User: A phenylalanine on a helix of the bacterial ribonuclease P protein component lies in the site covered by this 68-residue minibinder.

Target: MLKGGQDSLSKFTRTSRLKTKQEFQFVFAKPGKVAHKYLLALYRPNERSHARLGIIVGKHHIKTAVARNQLRRVIRESFRHHQEALKGLDIIVLVRSECTSLLRSLQGKKILRDDIGNLWQALIKCSRLS

Starting binder: QELSREEFKELFRSEGFSPEALGFIDQFVDSAFRIRKEKRESGDEEAAEREFKENAALFLEVLKALDQ

Computed backbone of the complex, before any changes:
Amino acid sequence: MLKGGQDSLSKFTRTSRLKTKQEFQFVFAKPGKVAHKYLLALYRPNERSHARLGIIVGKHHIKTAVARNQLRRVIRESFRHHQEALKGLDIIVLVRSECTSLLRSLQGKKILRDDIGNLWQALIKCSRLS
Amino acid sequence: QELSREEFKELFRSEGFSPEALGFIDQFVDSAFRIRKEKRESGDEEAAEREFKENAALFLEVLKALDQ
Repeated sequence: MLKGGQDSLSKFTRTSRLKTKQEFQFVFAKPGKVAHKYLLALYRPNERSHARLGIIVGKHHIKTAVARNQLRRVIRESFRHHQEALKGLDIIVLVRSECTSLLRSLQGKKILRDDIGNLWQALIKCSRLS
Repeated sequence: QELSREEFKELFRSEGFSPEALGFIDQFVDSAFRIRKEKRESGDEEAAEREFKENAALFLEVLKALDQ
């Protein structure tokens, strides 16, 4: 049984995350910026074939680990759906304290998801103007 | 009136950040100063100063979020 396939380069979840201090420092050294009410994004072109994402959720703002992990999951899921359009950017998303009020209701969660989508669109637009 | 690079680092250190957040201060301040110098060399002093203030405020917000 012969089964061969040359796949094009594909992104793995691990290779699409910023994890190390050095990876975060790369973005911080020369950041583009998009600030929304609930989220702040820093970005930098990475000269790779794919996008990478780091997420900062402060304990002082989002008190429980469950809530922090929920926010990370929502942001990562949205990023995955936009990953092709974001390719070539290293992105750090900071969750702002205003997000706390959104987690208490279904409507607030919808507002958050919409704001995340708008964040990606703004990033795409700003990165093309540099 | 203008703070030096080391005076800015000390300003950030005096905020009482955790060890994890403190580890970013030198790089944040050095980056903000480097970006300002590069923009000044292009001849736009007002844009350089505006961007420096924006970057300093941004890095402070990041440090507060990292402060766990």

How do they meet?

Model: Every structure and outcome here is predicted by a model, with no binding measurements behind it. That residue, target Phe28, touches Phe24, Gln27 and Phe28 on the binder's second helix and Val62 on its third. The third helix also covers the target's strand residues Leu40, Leu42, Ile56 and Leu94. The best design so far, the template, receives each new set of edits.

User: Does the design with Q27F, E61V and L66I gain or lose affinity?

Model: It is predicted to lose a great deal. Binder Gln27 hydrogen-bonds to the backbone of target Gln25, Glu61 forms a salt bridge with target Arg96, and Leu66 rests on target Ile56. Removing the polar links may be costly, but the variant cannot be placed reliably, and no single edit can be blamed.

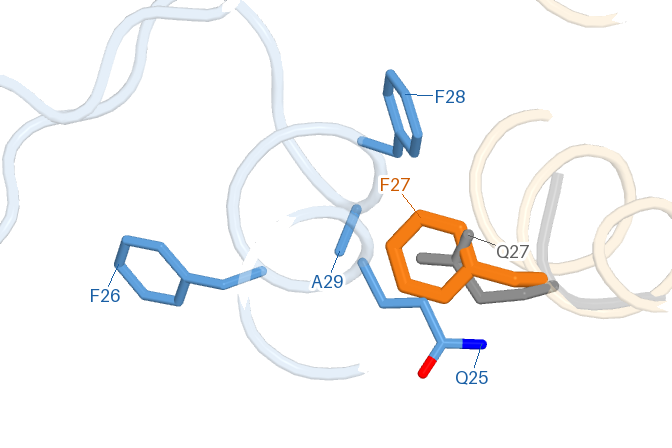
Q27F laid onto the earlier pose near target Gln25, Phe28 and Ala29, with the old side chain gray, the new one orange and target residues blue. In every panel, a dashed line is a polar contact in that particular model; a bond that most other predictions lack is treated as absent in the text.

User: Is complex formation favoured or disfavoured by G23S?

Model: Favoured, in the prediction, and this becomes the template. Binder Gly23, in the second helix, hydrogen-bonds to target Lys21 through its backbone. Serine also bonds to that lysine, and its hydroxyl or its greater ease in a helix may explain the gain.

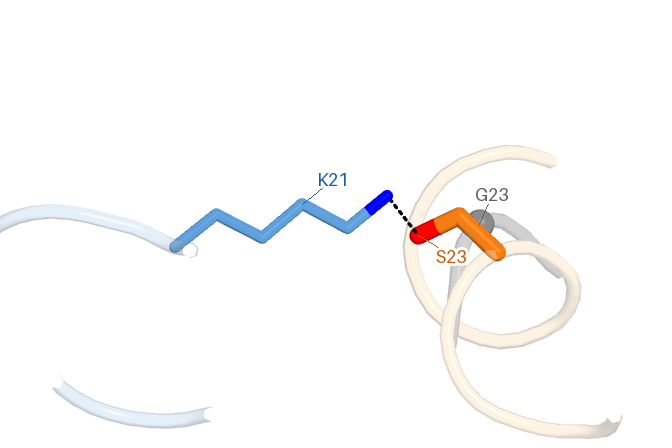
G23S beside target Lys21.

User: Does Q27N outperform the template at binding?

Model: No, they are expected to perform alike, so the template stays. The shorter asparagine still touches target Gln25 but gives up the bond to its backbone, suggesting that this bond is dispensable.

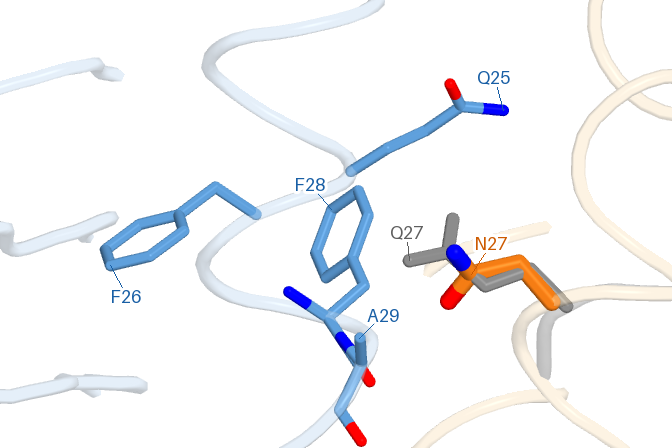
Q27N with target Gln25, Phe26, Phe28 and Ala29.

User: What happens to affinity with D26P and D67N?

Model: Predicted affinity rises greatly, and both edits are carried forward. Binder position 26, in the second helix, has no lasting target contact before or after, and loop position 67 only grazes target His60 either way. Binder Val62 newly reaches target Leu42, but the contacts hardly explain so large a gain.

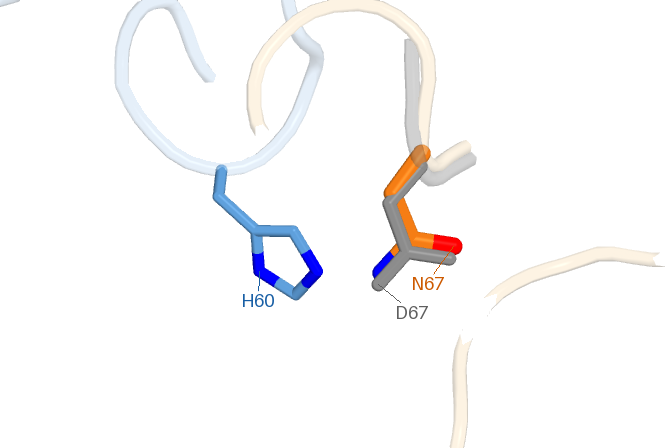
D67N near target His60.

User: Do F28L, E61D and V62I favour the complex?

Model: They strongly disfavour it in the model. In the template, binder Phe28 and Val62 both meet target Phe28, while Glu61 pairs with target Arg96. Aspartate keeps the charge with less reach, and isoleucine adds bulk. Either might spoil the fit, but no trustworthy arrangement emerges to show it.

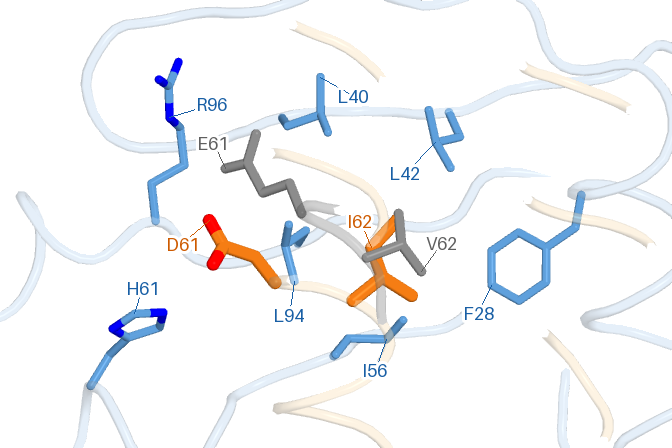
V62I and E61D among target Phe28, Leu42, Leu94 and Arg96.

User: Does F33V bind better than the template?

Model: No, it is predicted to underperform. Neither side chain at this second-helix position steadily touches the target, so contacts do not explain the loss. Valine may support the binder's own helix less well.

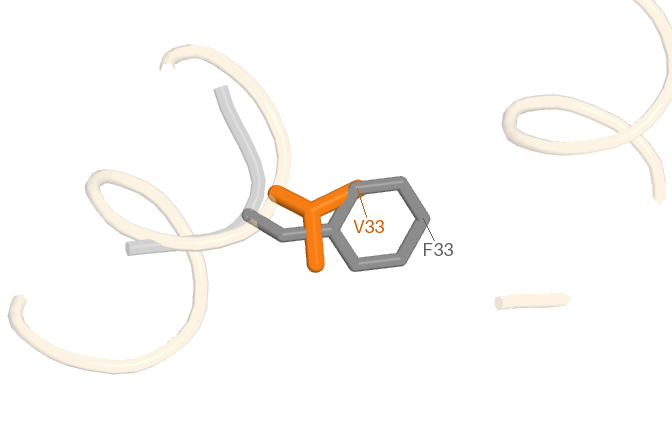
F33V, with no target residue close enough to draw.

User: Does L66I gain or lose affinity?

Model: Neither; computed affinity is conserved, and the template keeps leucine. Both isomers lie against target Ile56, so this end of the third helix appears to accept a modest change in hydrophobic shape.

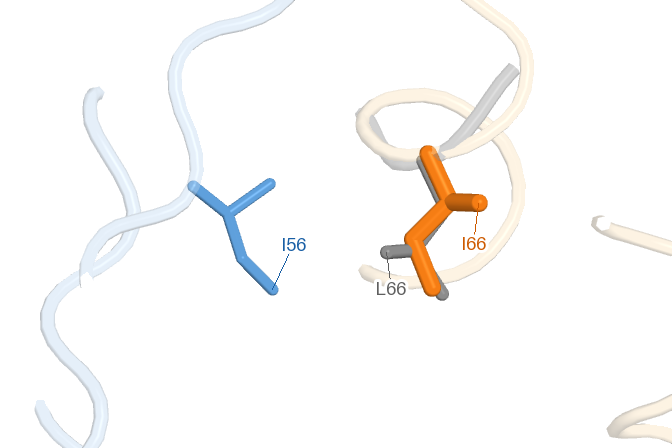
L66I beside target Ile56.

User: How does L66N affect complex formation?

Model: Formation is predicted to be heavily disfavoured. Leucine's contact with target Ile56 gives way to an uncertain placement of the binder. Since isoleucine is tolerated, the likely problem is putting a polar amide against a nonpolar surface.

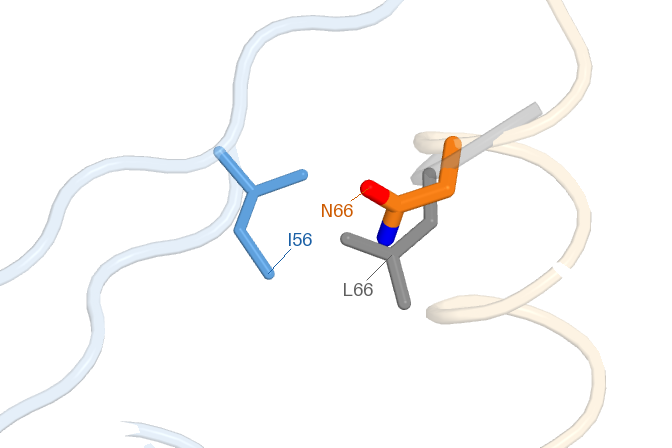
L66N laid onto the earlier pose beside target Ile56.

User: Does the design with F24E and L66V outperform the template?

Model: No, its modelled binding is far poorer. Binder Phe24 lies across target Lys21, Gln25 and Phe28, and Leu66 meets target Ile56. Glutamate replaces a broad ring with a charge, while valine shortens the other contact. Both could hurt, though the variant has no dependable pose.

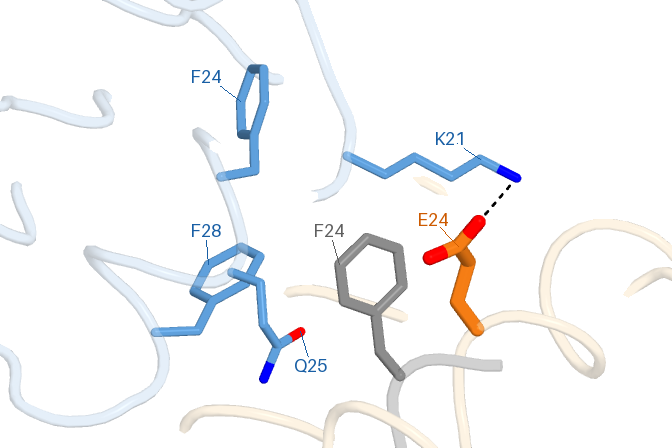
F24E with target Lys21, Phe24, Gln25 and Phe28.

User: Is affinity gained or lost with I35K?

Model: Lost, by a wide predicted margin. Binder Ile35, in the second helix, only brushes target Ala29 and Pro31. Lysine bonds to that proline's backbone, but binder Ser23 loses its backbone bond to target Lys21, and binder Ser31 loses its bond to target Phe28 and its contact with Ala29. The new bond may come at the cost of unseating the helix.

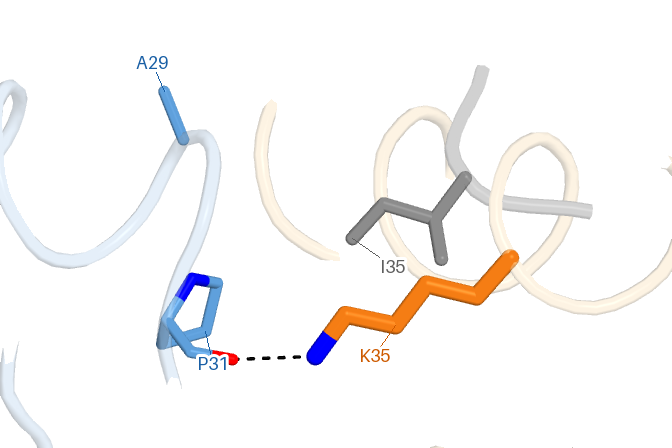
I35K near target Ala29 and Pro31.

User: Is the complex favoured by F59W?

Model: It is sharply disfavoured in the prediction. Binder Phe59, in the third helix, touches target Phe28 and Pro31. Tryptophan keeps both and reaches target Leu42, but binder Leu58 and Val62 lose that leucine, and Ser31 leaves target Ala29. The larger ring seems to displace its neighbours.

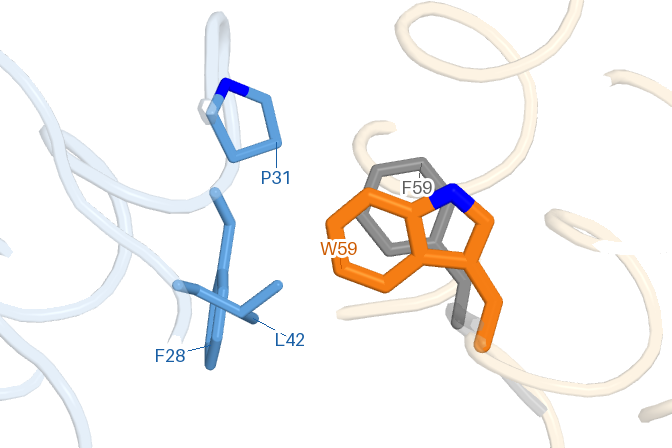
F59W with target Phe28, Pro31 and Leu42.

User: Do F59L, V62I and L66M together improve binding?

Model: No, the design is expected to underperform badly. Binder Leu59 has no stable target contact, Ile62 keeps target Phe28 and Leu94 but loses Leu42, and Met66 still meets target Ile56. Although binder Phe24 gains target Phe24, binder Ser23, Gln27 and Ser31 lose hydrogen bonds. Repacking the third helix apparently disturbs the second.

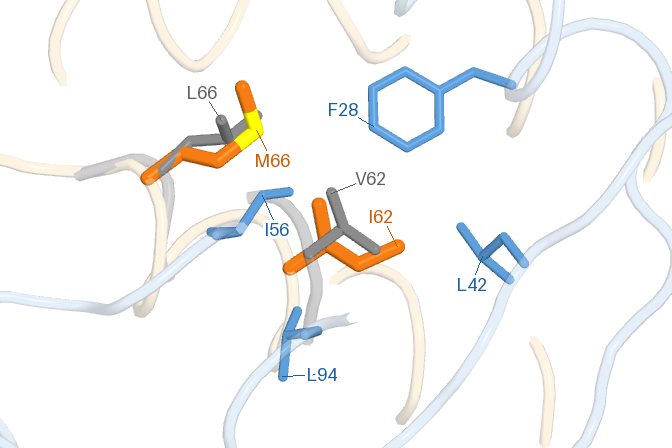
V62I and L66M with target Phe28, Leu42, Ile56 and Leu94.

User: What do E61N, V62L and L66V do to affinity?

Model: Computed affinity falls steeply. Asparagine lacks the charge that pairs binder Glu61 with target Arg96, and the other edits reshape side chains facing target Phe28, Leu42, Leu94 and Ile56. The resulting placement is uncertain, and the effects cannot be separated.

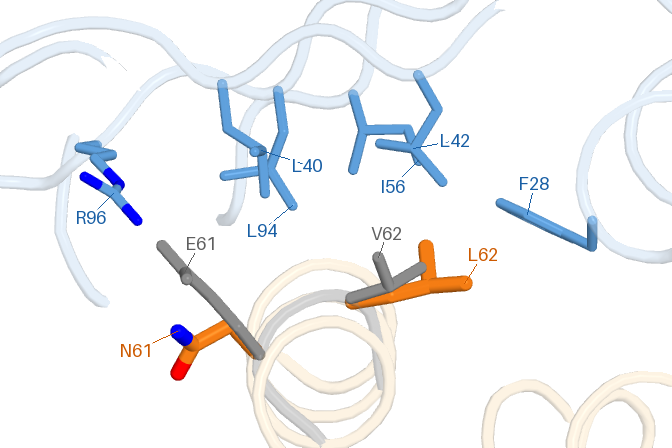
V62L and E61N laid onto the earlier pose near target Phe28, Leu42, Leu94 and Arg96.

User: Do S31R and N67S favour or disfavour association?

Model: They greatly disfavour it, by prediction. Binder Ser31 bonds to the backbone of target Phe28; arginine bonds to that of Ala29 instead and touches target Pro31. Meanwhile binder Arg34 loses its own bond to Ala29, Ser23 its backbone bond to target Lys21, and Gln27 its packing against target Gln25. Binder position 67 loses its faint contact with target His60. Crowding by arginine is plausible, but neither edit is tested alone.

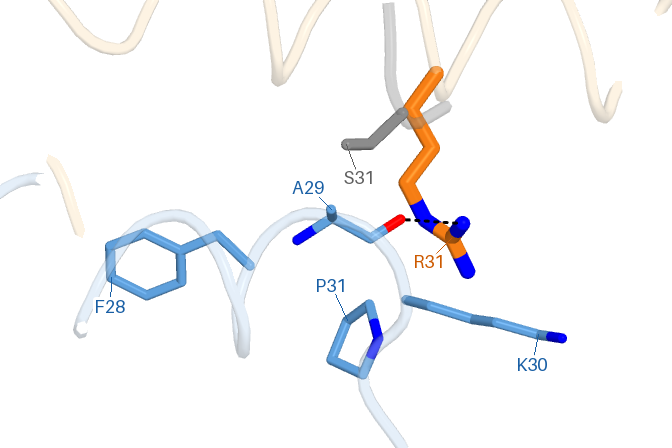
S31R with target Phe28, Ala29, Lys30 and Pro31.

User: Does the design with Q27V, F28L and L58I outperform the template?

Model: Yes, it is predicted to bind better and becomes the template. Binder Val27 trades glutamine's contacts with target Gln25 for Ala29 while keeping target Phe28, which binder Leu28 also still touches. Binder Ile58 retains target Leu40 but leaves Lys33 and Leu42.

Elsewhere, binder Phe24 gains target Phe24, Ser31 bonds to the backbone of target Ala29, and Asn55 leans on target Lys33. Binder Ser23 loses its backbone bond, and Val62 loses target Leu42. A snugger fit on the target helix may outweigh those losses, with credit going to the edits as a group.

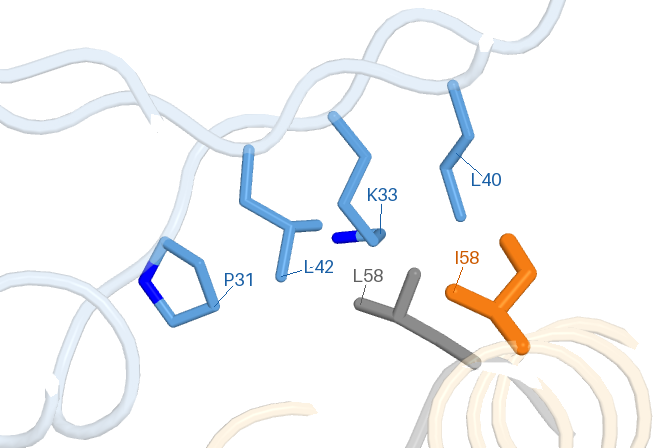
L58I with target Pro31, Lys33, Leu40 and Leu42.

User: Do F24Y and V62I raise or lower affinity?

Model: Neither; modelled affinity is about the same, and the template stands. Tyrosine preserves the ring's contacts with target Lys21, Phe24, Gln25 and Phe28. Binder Ile62 keeps target Phe28 and exchanges Leu94 for Leu40 and Leu42, while binder Ala65 also leaves Leu94. This looks like an even trade.

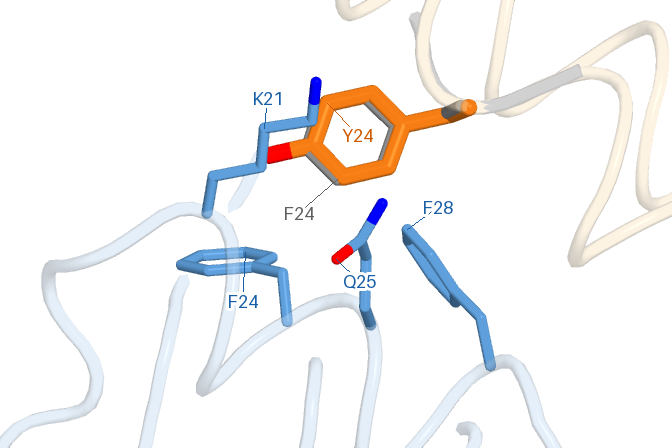
F24Y with target Lys21, Phe24, Gln25 and Phe28.

User: Which design is best overall?

Model: The one carrying G23S, D26P, Q27V, F28L, L58I and D67N. Its interface is confidently modelled, and its predicted binding is far better than at the start.

Final binder: QELSREEFKELFRSEGFSPEALSFIPVLVDSAFRIRKEKRESGDEEAAEREFKENAAIFLEVLKALNQ

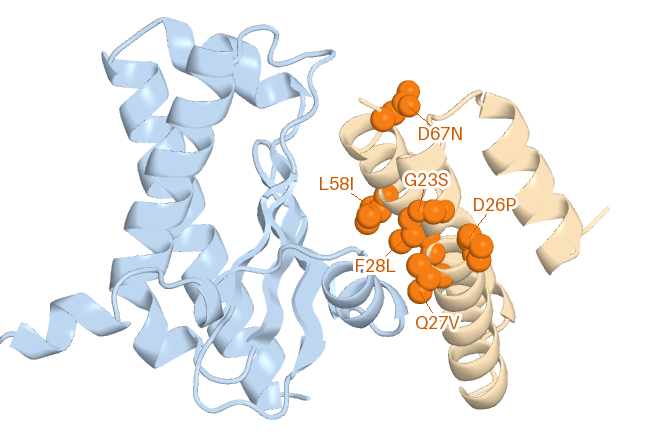
The final complex, with the target pale blue, the binder pale orange and side chains changed from the start as orange spheres.

User: What does this target want from a binder?

Model: The predictions favour a hydrophobic cover around target Phe28: an aromatic ring at binder position 24, with Val27, Leu28 and valine or isoleucine at 62. Alongside, they favour binder Phe59 on target Pro31, Ile58 on target Leu40, and leucine or isoleucine at 66 on target Ile56. Polar links border this patch, from binder Ser23 to target Lys21, from Ser31 and Arg34 to the target backbone, and from Glu61 to target Arg96. Every design replacing Glu61 fares far worse, though always with other edits present.

The predictions also favour keeping binder Phe33, Ile35 and the Pro26 and Asn67 pair, despite little direct contact. They argue against asparagine at 66, tryptophan at 59 and lysine at 35, and less directly against glutamate at 24 and arginine at 31. A new contact is worth weighing against the ones it displaces.